User: How does a nanobody grip a surface where greasy helical side chains lie close to charged residues and a stretch of β-strand? The target is a putative pterin-4-alpha-carbinolamine dehydratase from Leptonema illini.

Target sequence: MKALTDSEIRAALTDLHGWRYEGGRLRAEFRFSDFAQAFGFMAHCAIHAEHLDHHPDWRNVYNRVEVELYTHDADSVTSRDLHLARLMSEAAALSLVHT

Starting nanobody: QVQLQESGGGLVQAGDSLRLSCAASGRTFSGVLMGWFRQAPGKEREFVAASFLYSLYGDSVKGRFTISRNNAKNTVYLQMNSLKPEDTAVYYCVAVELEPVDSGGFIEPYAYWGQGTQVTVSS

Structure prediction before any mutation:
């Protein structure tokens, strides 16, 4: 998998509100109403990550989830990272409407 | 601030088709999840469909309903085919934005709901 150019990444991020490209990585911080919502979000994302065989570097503290995405073999951002970022944003949006 | 207005509900026969529309005002649709939920009398609200980066469907409607959107018109549609009496419900439009005003840089979901439109399917 080839690393994307900075230009390609910035173009893709115009549709990914709240995601940033910093230090060769995609980064985002998610916040939910409580721990259960944050954990449910992570569980939903874990299903996507397993299906893609591509997993985030992330941490959870109470209602927050901090995410870093990159492709280890490329030591940079690839289309796999962007694909997972989109799925994570979708999971966050669905967290309020899937009750 | 987003305001949602549903339309297209009504009374139809089993097997008929119906198309619901939901027009959003106050901002553009780009980067916003749009979707539909429904609630039948005496039942919990049920996920029907959502359109964001992908189209998602509830199990009971998969294959029969199609969600689509026209971002230029700030409108989302629900095409409902092969309707059954169990599809009878109030259908609610929902919009979820991920960066509400002044979130401090966090992605934090916020939902707006429409008032609903009645769909009644008689046998």
């Amino acid at each position: 998998m080839k690393a994307l150019t900075d230009s390609e990444i910035r173009a893709a991020l115009t549709d990914l509100h709240g995601w940033r490209y910093e230090g060769g990585r995609l980064r985002a911080e998610f916040r939910f109403s409580d721990f259960a919502q944050a954990f449910g979000f992570m569980a939903h994302c874990a299903i996507h990550a397993e299906h893609l065989d591509h997993h985030p570097d992330w941490r959870n503290v109470y209602n927050r989830v901090e995410v870093e995405l990159y492709t280890h073999d490329a030591d940079s951002v690839t289309s796999r990272d962007l694909h997972l970022a989109r799925l994570m944003s979708e999971a966050a949006a669905l967290s309020l409407v899937h009750t | 601030q987003v305001q949602l207005q549903e339309s297209g509900g009504g009374l139809v026969q089993a097997g008929d088709s119906l198309r619901l529309s939901c027009a959003a005002s106050g901002r553009t649709f780009s980067g916003v999840l749009m979707g539909w939920f429904r609630q039948a009398p005496g039942k919990e609200r049920e996920f029907v469909a959502a359109s964001f980066l992908y189209s998602l469907y509830g199990d009971s409607v998969k294959g029969r309903f199609t969600i689509s959107r026209n971002n230029a018109k700030n409108t989302v549609y629900l095409q409902m085919n092969s309707l059954k009496p169990e599809d009878t419900a109030v259908y609610y439009c929902v919009a979820v934005e991920l960066e509400p005003v002044d979130s401090g840089g966090f992605i934090e979901p916020y939902a707006y709901w429409g008032q609903g439109t009645q769909v009644t399917v008689s046998s």

Advisor: It has to cover nonpolar surface while giving any buried polar groups a partner. The starting binder lays CDR2 against the target's helix around Glu90, while CDR3 reaches from that helix to the strand at Glu29 and Arg31. All structures and outcomes here are computed, so they are predictions of binding and not measurements. Numbering runs sequentially along each chain, with no antibody scheme. Each mutant is compared with the incumbent, the best binder so far.

User: The binder's Pro109, in CDR3, rests against the target's Phe32, Ala92 and Leu96. What does P109L do?

Advisor: Predicted affinity is far lower, and the mutant has no reliable docked position. Leucine is also nonpolar, so the likely problem is shape, or loss of the ring that restrains the loop's backbone.

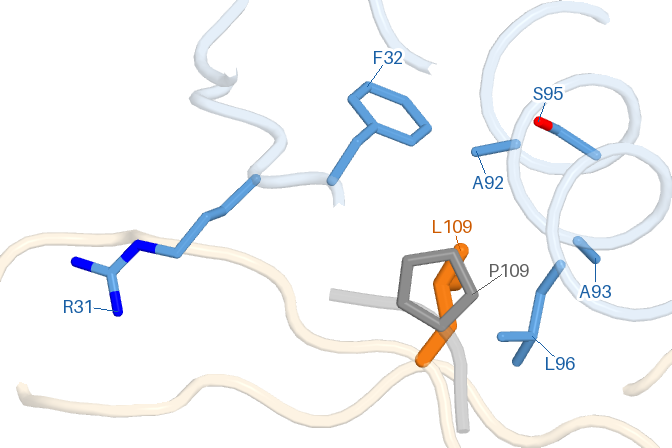
P109L near the target's Phe32, Ala92 and Leu96, with the old side chain gray, the new one orange and target residues blue. Here and below, any dashes link polar atoms that lie close in one sampled model; the text counts only contacts that most of the models share.

User: What about F106M/I107N in CDR3? Phe106 touches the target's Glu29, Arg31 and Arg64. Ile107 touches target Gly18 and Phe30, and its backbone hydrogen-bonds to those of Glu29 and Arg31.

Advisor: The pair gives much lower predicted affinity, with no dependable model of the complex. A polar asparagine may suit the nonpolar contact poorly, but the two effects cannot be separated.

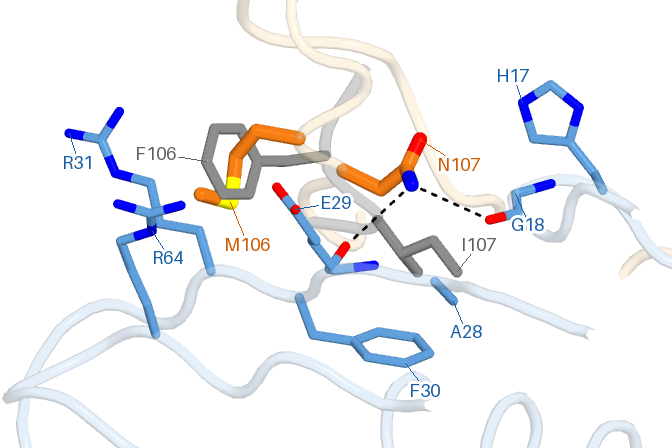
F106M/I107N with the target's Gly18, Glu29, Phe30, Arg31 and Arg64.

User: In CDR2, Leu53 leans on the target's Arg86. How does L53V fare?

Advisor: Predicted affinity is higher, and this mutant becomes the incumbent. Val53 keeps the Arg86 contact, adds the target's Leu87 and Glu90, and hydrogen-bonds to Glu90 through its backbone. The shorter side chain may let the loop settle against the helix in this setting.

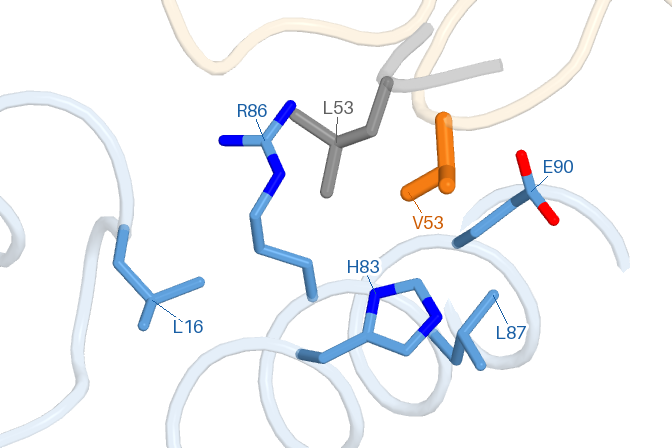
L53V beside the target's Arg86, Leu87 and Glu90.

User: And E99Q/F106R? CDR3's Glu99 touches the target's His17, while Phe106 lies over target Glu29, Arg31 and Arg64.

Advisor: Predicted affinity falls sharply, and no trustworthy binding arrangement emerges. The pair removes a negative charge and adds a positive one near two target arginines, so repulsion is plausible, though neither substitution is tested alone.

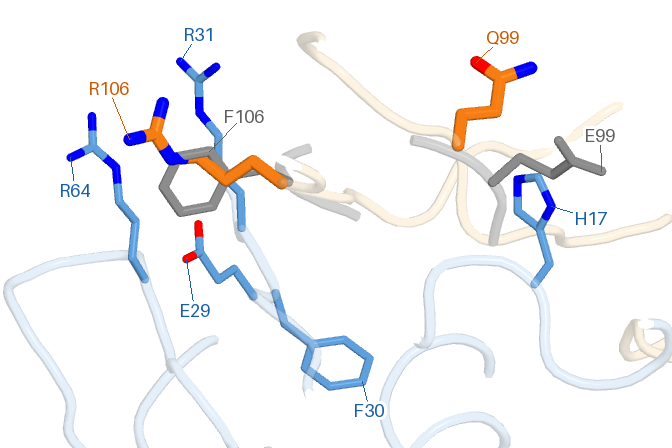
E99Q/F106R with the target's His17, Glu29, Arg31 and Arg64.

User: Gly31 in CDR1 only grazes the target's Asp15 and His17, and Pro109 meets target Ala92 and Leu96. What happens with G31Y/P109W?

Advisor: This mutant is far lower in predicted affinity and cannot be placed with confidence. Both sites receive large aromatic rings that may not fit. Replacing Pro109 is already costly alone, so this says little about Tyr31.

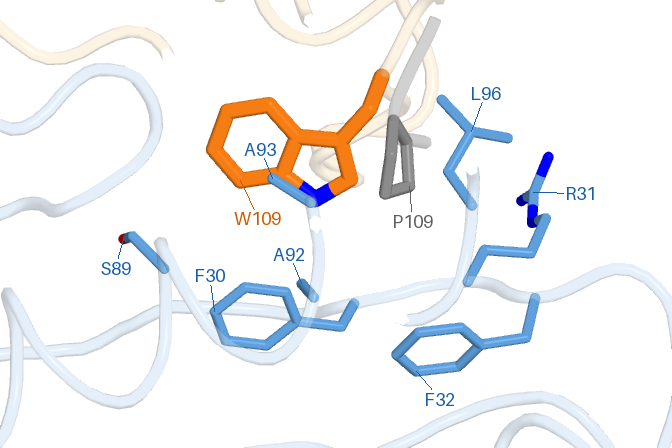
P109W near the target's Phe32, Ala92 and Leu96.

User: G31F/L33F changes that same glycine along with CDR1's Leu33, which contacts the target's Ala93 and Leu94. What is the result?

Advisor: A large drop in predicted affinity, again without a credible docked structure. The rings could crowd the interface or distort CDR1, and either might be responsible.

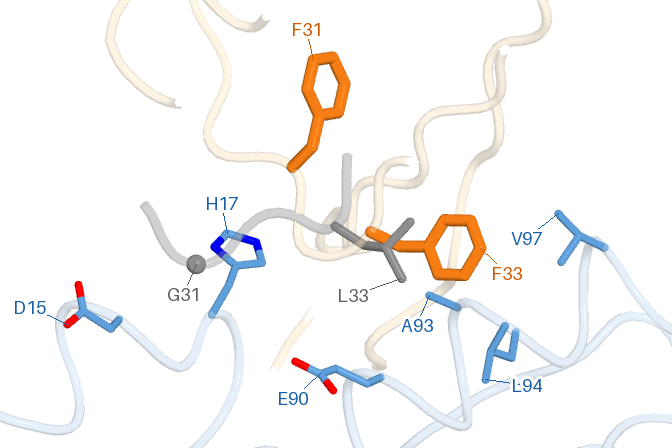
G31F/L33F with the target's Asp15, His17, Ala93 and Leu94.

User: CDR3's Tyr110 just brushes the target's Leu96. Does Y110L matter?

Advisor: Predicted affinity is essentially unchanged, so the incumbent stays. Leu110 makes the same glancing contact, and the binder's Ala111 picks up a contact with Leu96. The aromatic ring and hydroxyl appear dispensable.

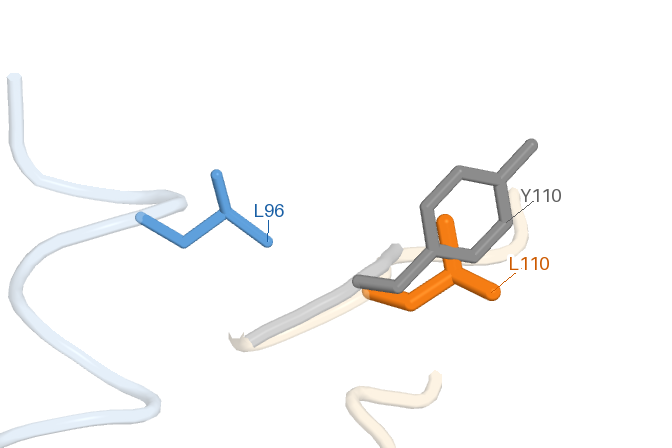
Y110L next to the target's Leu96.

User: What if Y110G removes that lightly touching side chain altogether?

Advisor: Then predicted affinity is lower. Gly110 still skims the target's Leu96 and the binder's Ala111 again gains contact with it, so the contacts do not explain the loss. Glycine may loosen a loop that tyrosine or leucine holds in shape.

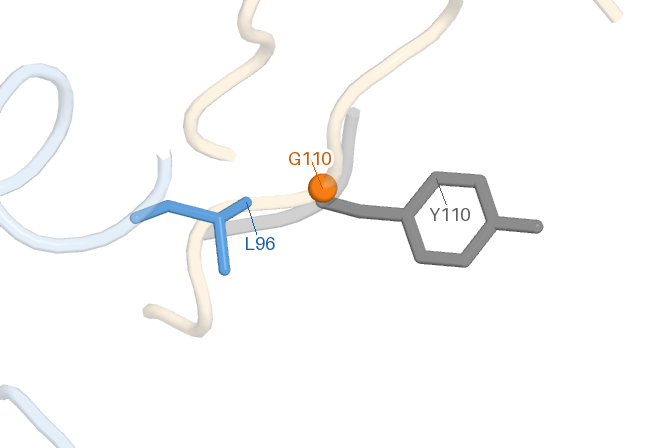
Y110G next to the target's Leu96.

User: Tyr54 in CDR2 sits against the target's Leu87, with a backbone hydrogen bond to target Glu90. How about Y54S?

Advisor: Predicted affinity stays about level, and the substitution is not kept. Ser54 loses the Leu87 contact but retains the backbone bond and adds a side-chain hydrogen bond to Glu90. The polar gain may offset the lost packing.

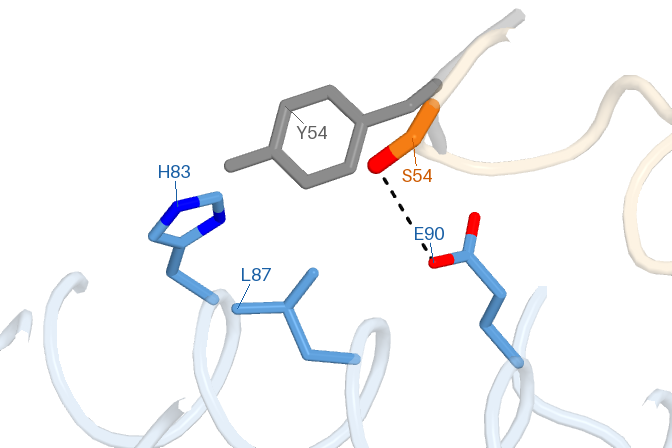
Y54S with the target's His83, Leu87 and Glu90.

User: CDR1's Ser30 hydrogen-bonds to the target's Asp15, and CDR3's Pro100 touches target Gly18. What comes of S30F/P100I?

Advisor: Much lower predicted affinity. Phe30 of the binder finds no stable partner, while Ile100 touches the target's His17 and Gly18. Elsewhere, binder Val32 and Leu33 gain helix contacts, but Phe47, Phe52 and Val53 lose the target's His98, Ser89 and Arg86, respectively. This suggests the binder shifts, perhaps from losing the serine's bond or the proline's rigidity.

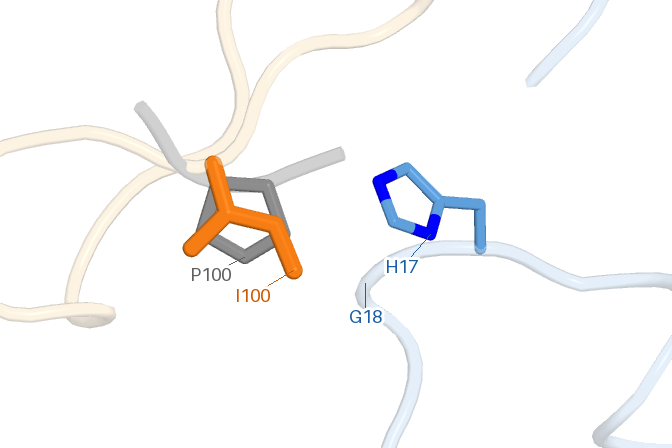
P100I beside the target's His17 and Gly18.

User: Ile107 pairs its backbone with the target's Glu29 and Arg31 and touches target Gly18 and Phe30. What does I107V do?

Advisor: It raises predicted affinity and is carried forward with L53V. Val107 keeps the backbone bonds and the Phe30 contact but gives up Gly18. Binder Glu97 now hydrogen-bonds to target His17 and binder Phe52 reaches Arg86, while Leu98 and Pro100 lose the target's Ala93 and Gly18. Valine retains the β-branching that suits strand pairing, and its smaller size may let the loop seat better.

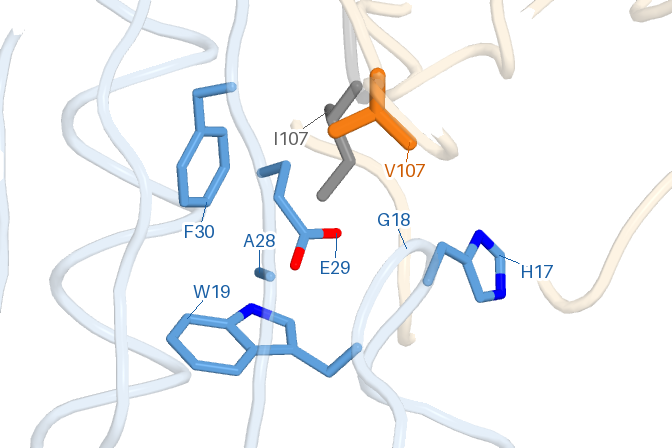
I107V with the target's His17, Gly18, Glu29 and Phe30.

User: What about Y54I/P109G? Tyr54 contacts the target's Leu87 and Glu90, and Pro109 its Phe32, Ala92 and Leu96.

Advisor: Predicted affinity drops steeply, and the binder's placement becomes uncertain. Since position 54 tolerates serine, the flexible glycine replacing proline is the likelier cause, although isoleucine could contribute.

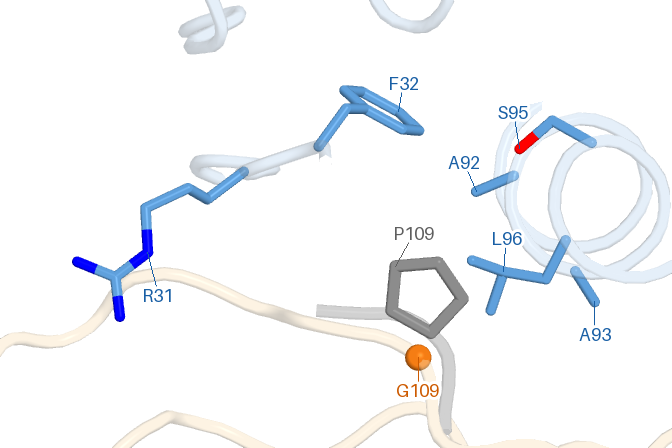
P109G near the target's Phe32, Ala92 and Leu96.

User: CDR2's Leu56 touches the target's Leu94, and Phe106 now spans target Glu29, Phe30, Arg31, Arg64 and Glu66. How does L56Y/F106V compare?

Advisor: Its predicted affinity is higher, making it the new incumbent. Tyr56 keeps Leu94 and both touches and hydrogen-bonds to Glu90, while Val106 contacts only Glu29. Tyrosine plausibly suits a spot with nonpolar and acidic neighbors, and valine may favor the strand-like backbone. Neither can be credited alone, but the broad contacts of Phe106 are evidently not essential here.

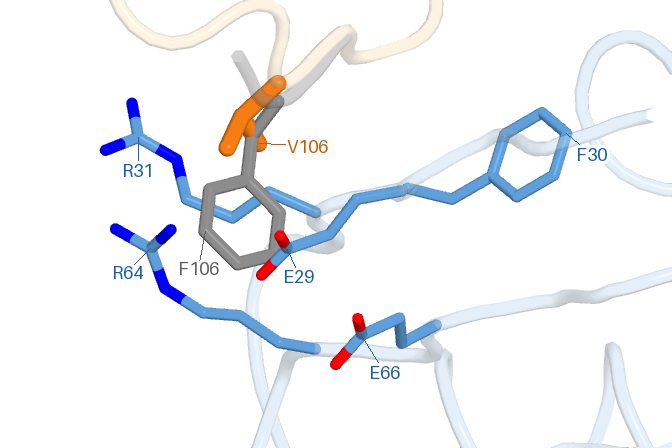
F106V with the target's Glu29, Phe30, Arg31, Arg64 and Glu66.

User: Val53 touches the target's Arg86, Leu87 and Glu90. What if V53L restores the original leucine?

Advisor: There is little change in predicted affinity, and valine stays. Leu53 loses the packing against Glu90 but keeps the backbone bond to it, along with Arg86 and Leu87. Nearby and in CDR3, a few contacts are traded. Valine's earlier advantage seems to depend on the surrounding sequence, since leucine now sits much the same way.

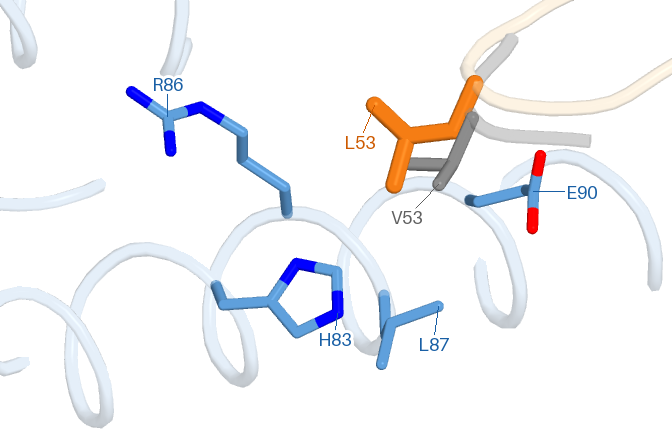
V53L beside the target's Arg86, Leu87 and Glu90.

User: Ser30 hydrogen-bonds to the target's Asp15 and, through its backbone, to Arg86. CDR2's Phe52 covers target Arg86, Ser89 and Glu90. What does S30V/F52V give?

Advisor: Predicted affinity is far lower. Val30 touches the target's His17 in place of those bonds, and Val52 reaches only Glu90. Binder Leu33 gains target Val97, but Tyr54 and Tyr56 both lose their hydrogen bonds to Glu90. The phenyl ring may position CDR2 on the helix, though losing the serine could matter too.

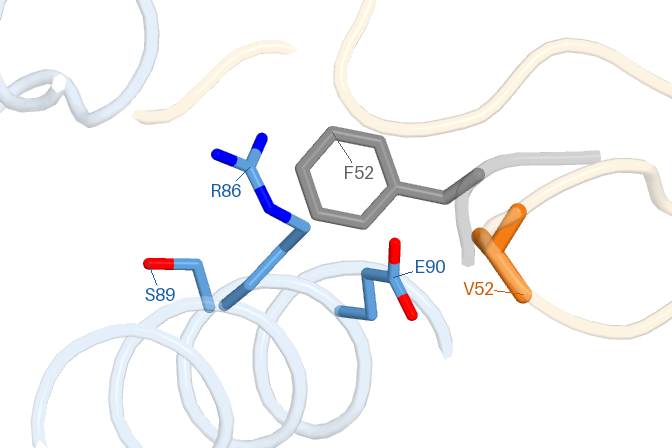
F52V with the target's Arg86, Ser89 and Glu90.

User: Thr28 in CDR1 lies at the fringe of the target's Thr14, Asp15 and His17. And T28I?

Advisor: Predicted affinity hardly moves, so it is not adopted. Ile28 makes a firmer contact with Thr14, but this peripheral spot probably offers little to bury.

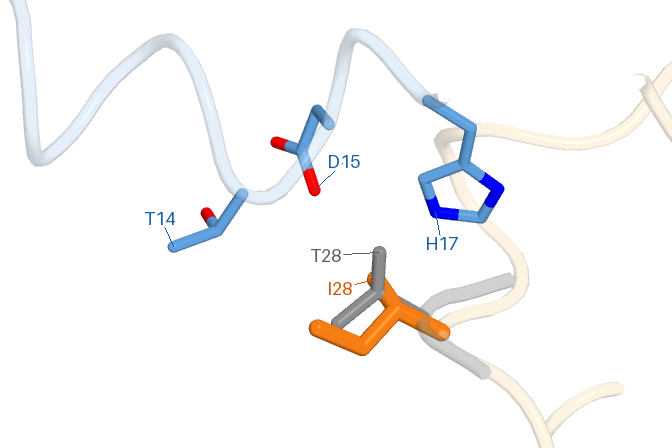
T28I near the target's Thr14, Asp15 and His17.

User: How does P109V fare, given Pro109's contacts with the target's Phe32, Ala92 and Leu96?

Advisor: It lowers predicted affinity, and the incumbent stands. Val109 keeps Ala92 and Leu96 but loses Phe32. Valine is close to proline in size, which may explain why it costs less than leucine does in the starting binder, yet it cannot restrain the backbone as the ring does.

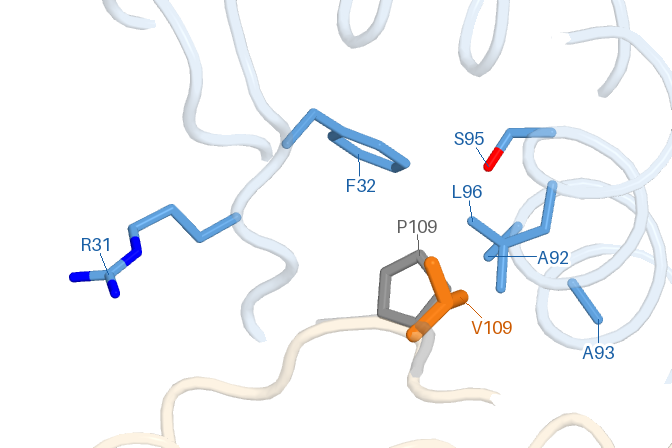
P109V near the target's Phe32, Ala92 and Leu96.

User: Which design comes out best overall?

Advisor: The one carrying L53V/L56Y/F106V/I107V. Its predicted affinity is far higher than the starting binder's, and its interface is modelled with confidence.

Final nanobody: QVQLQESGGGLVQAGDSLRLSCAASGRTFSGVLMGWFRQAPGKEREFVAASFVYSYYGDSVKGRFTISRNNAKNTVYLQMNSLKPEDTAVYYCVAVELEPVDSGGVVEPYAYWGQGTQVTVSS

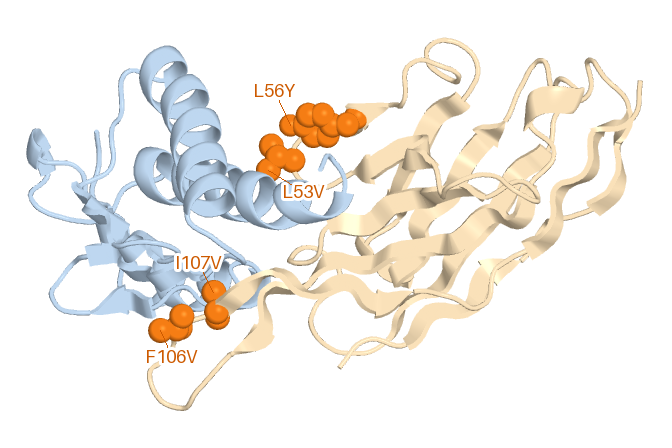
The final complex, with the target pale blue, the binder pale orange and the side chains that differ from the start as orange spheres.

User: So what does this target want from a binder?

Advisor: Along the target's strand, the predictions favor backbone pairing with Glu29 and Arg31 from a compact, β-branched residue at binder position 107, preferably valine. Valine is also accepted at 106, and binder Glu108 forms a salt bridge to Arg31. Proline is favored at 109, against the target's Phe32, Ala92 and Leu96, since every mutant replacing it has lower predicted affinity.

On the helix, they favor surrounding target Glu90 with hydrogen bonds and packing: the binder's Phe52, valine or leucine at 53, tyrosine or serine at 54, and Tyr56, whose support comes from a paired substitution. Binder Leu33, Phe37 and Phe47 cover the nonpolar stretch at target Ala93, Leu94 and Val97, while Ser30 and Glu97 supply hydrogen bonds to target Asp15 and His17.

Binder positions 28 and 110 allow some freedom, but glycine at 110 is disfavored. With less certainty, because the substitutions come in pairs, the predictions also argue against aromatic bulk at 31 and 33, nonpolar replacements for Ser30, shrinking Phe52, asparagine at 107 and added positive charge near the target's arginines.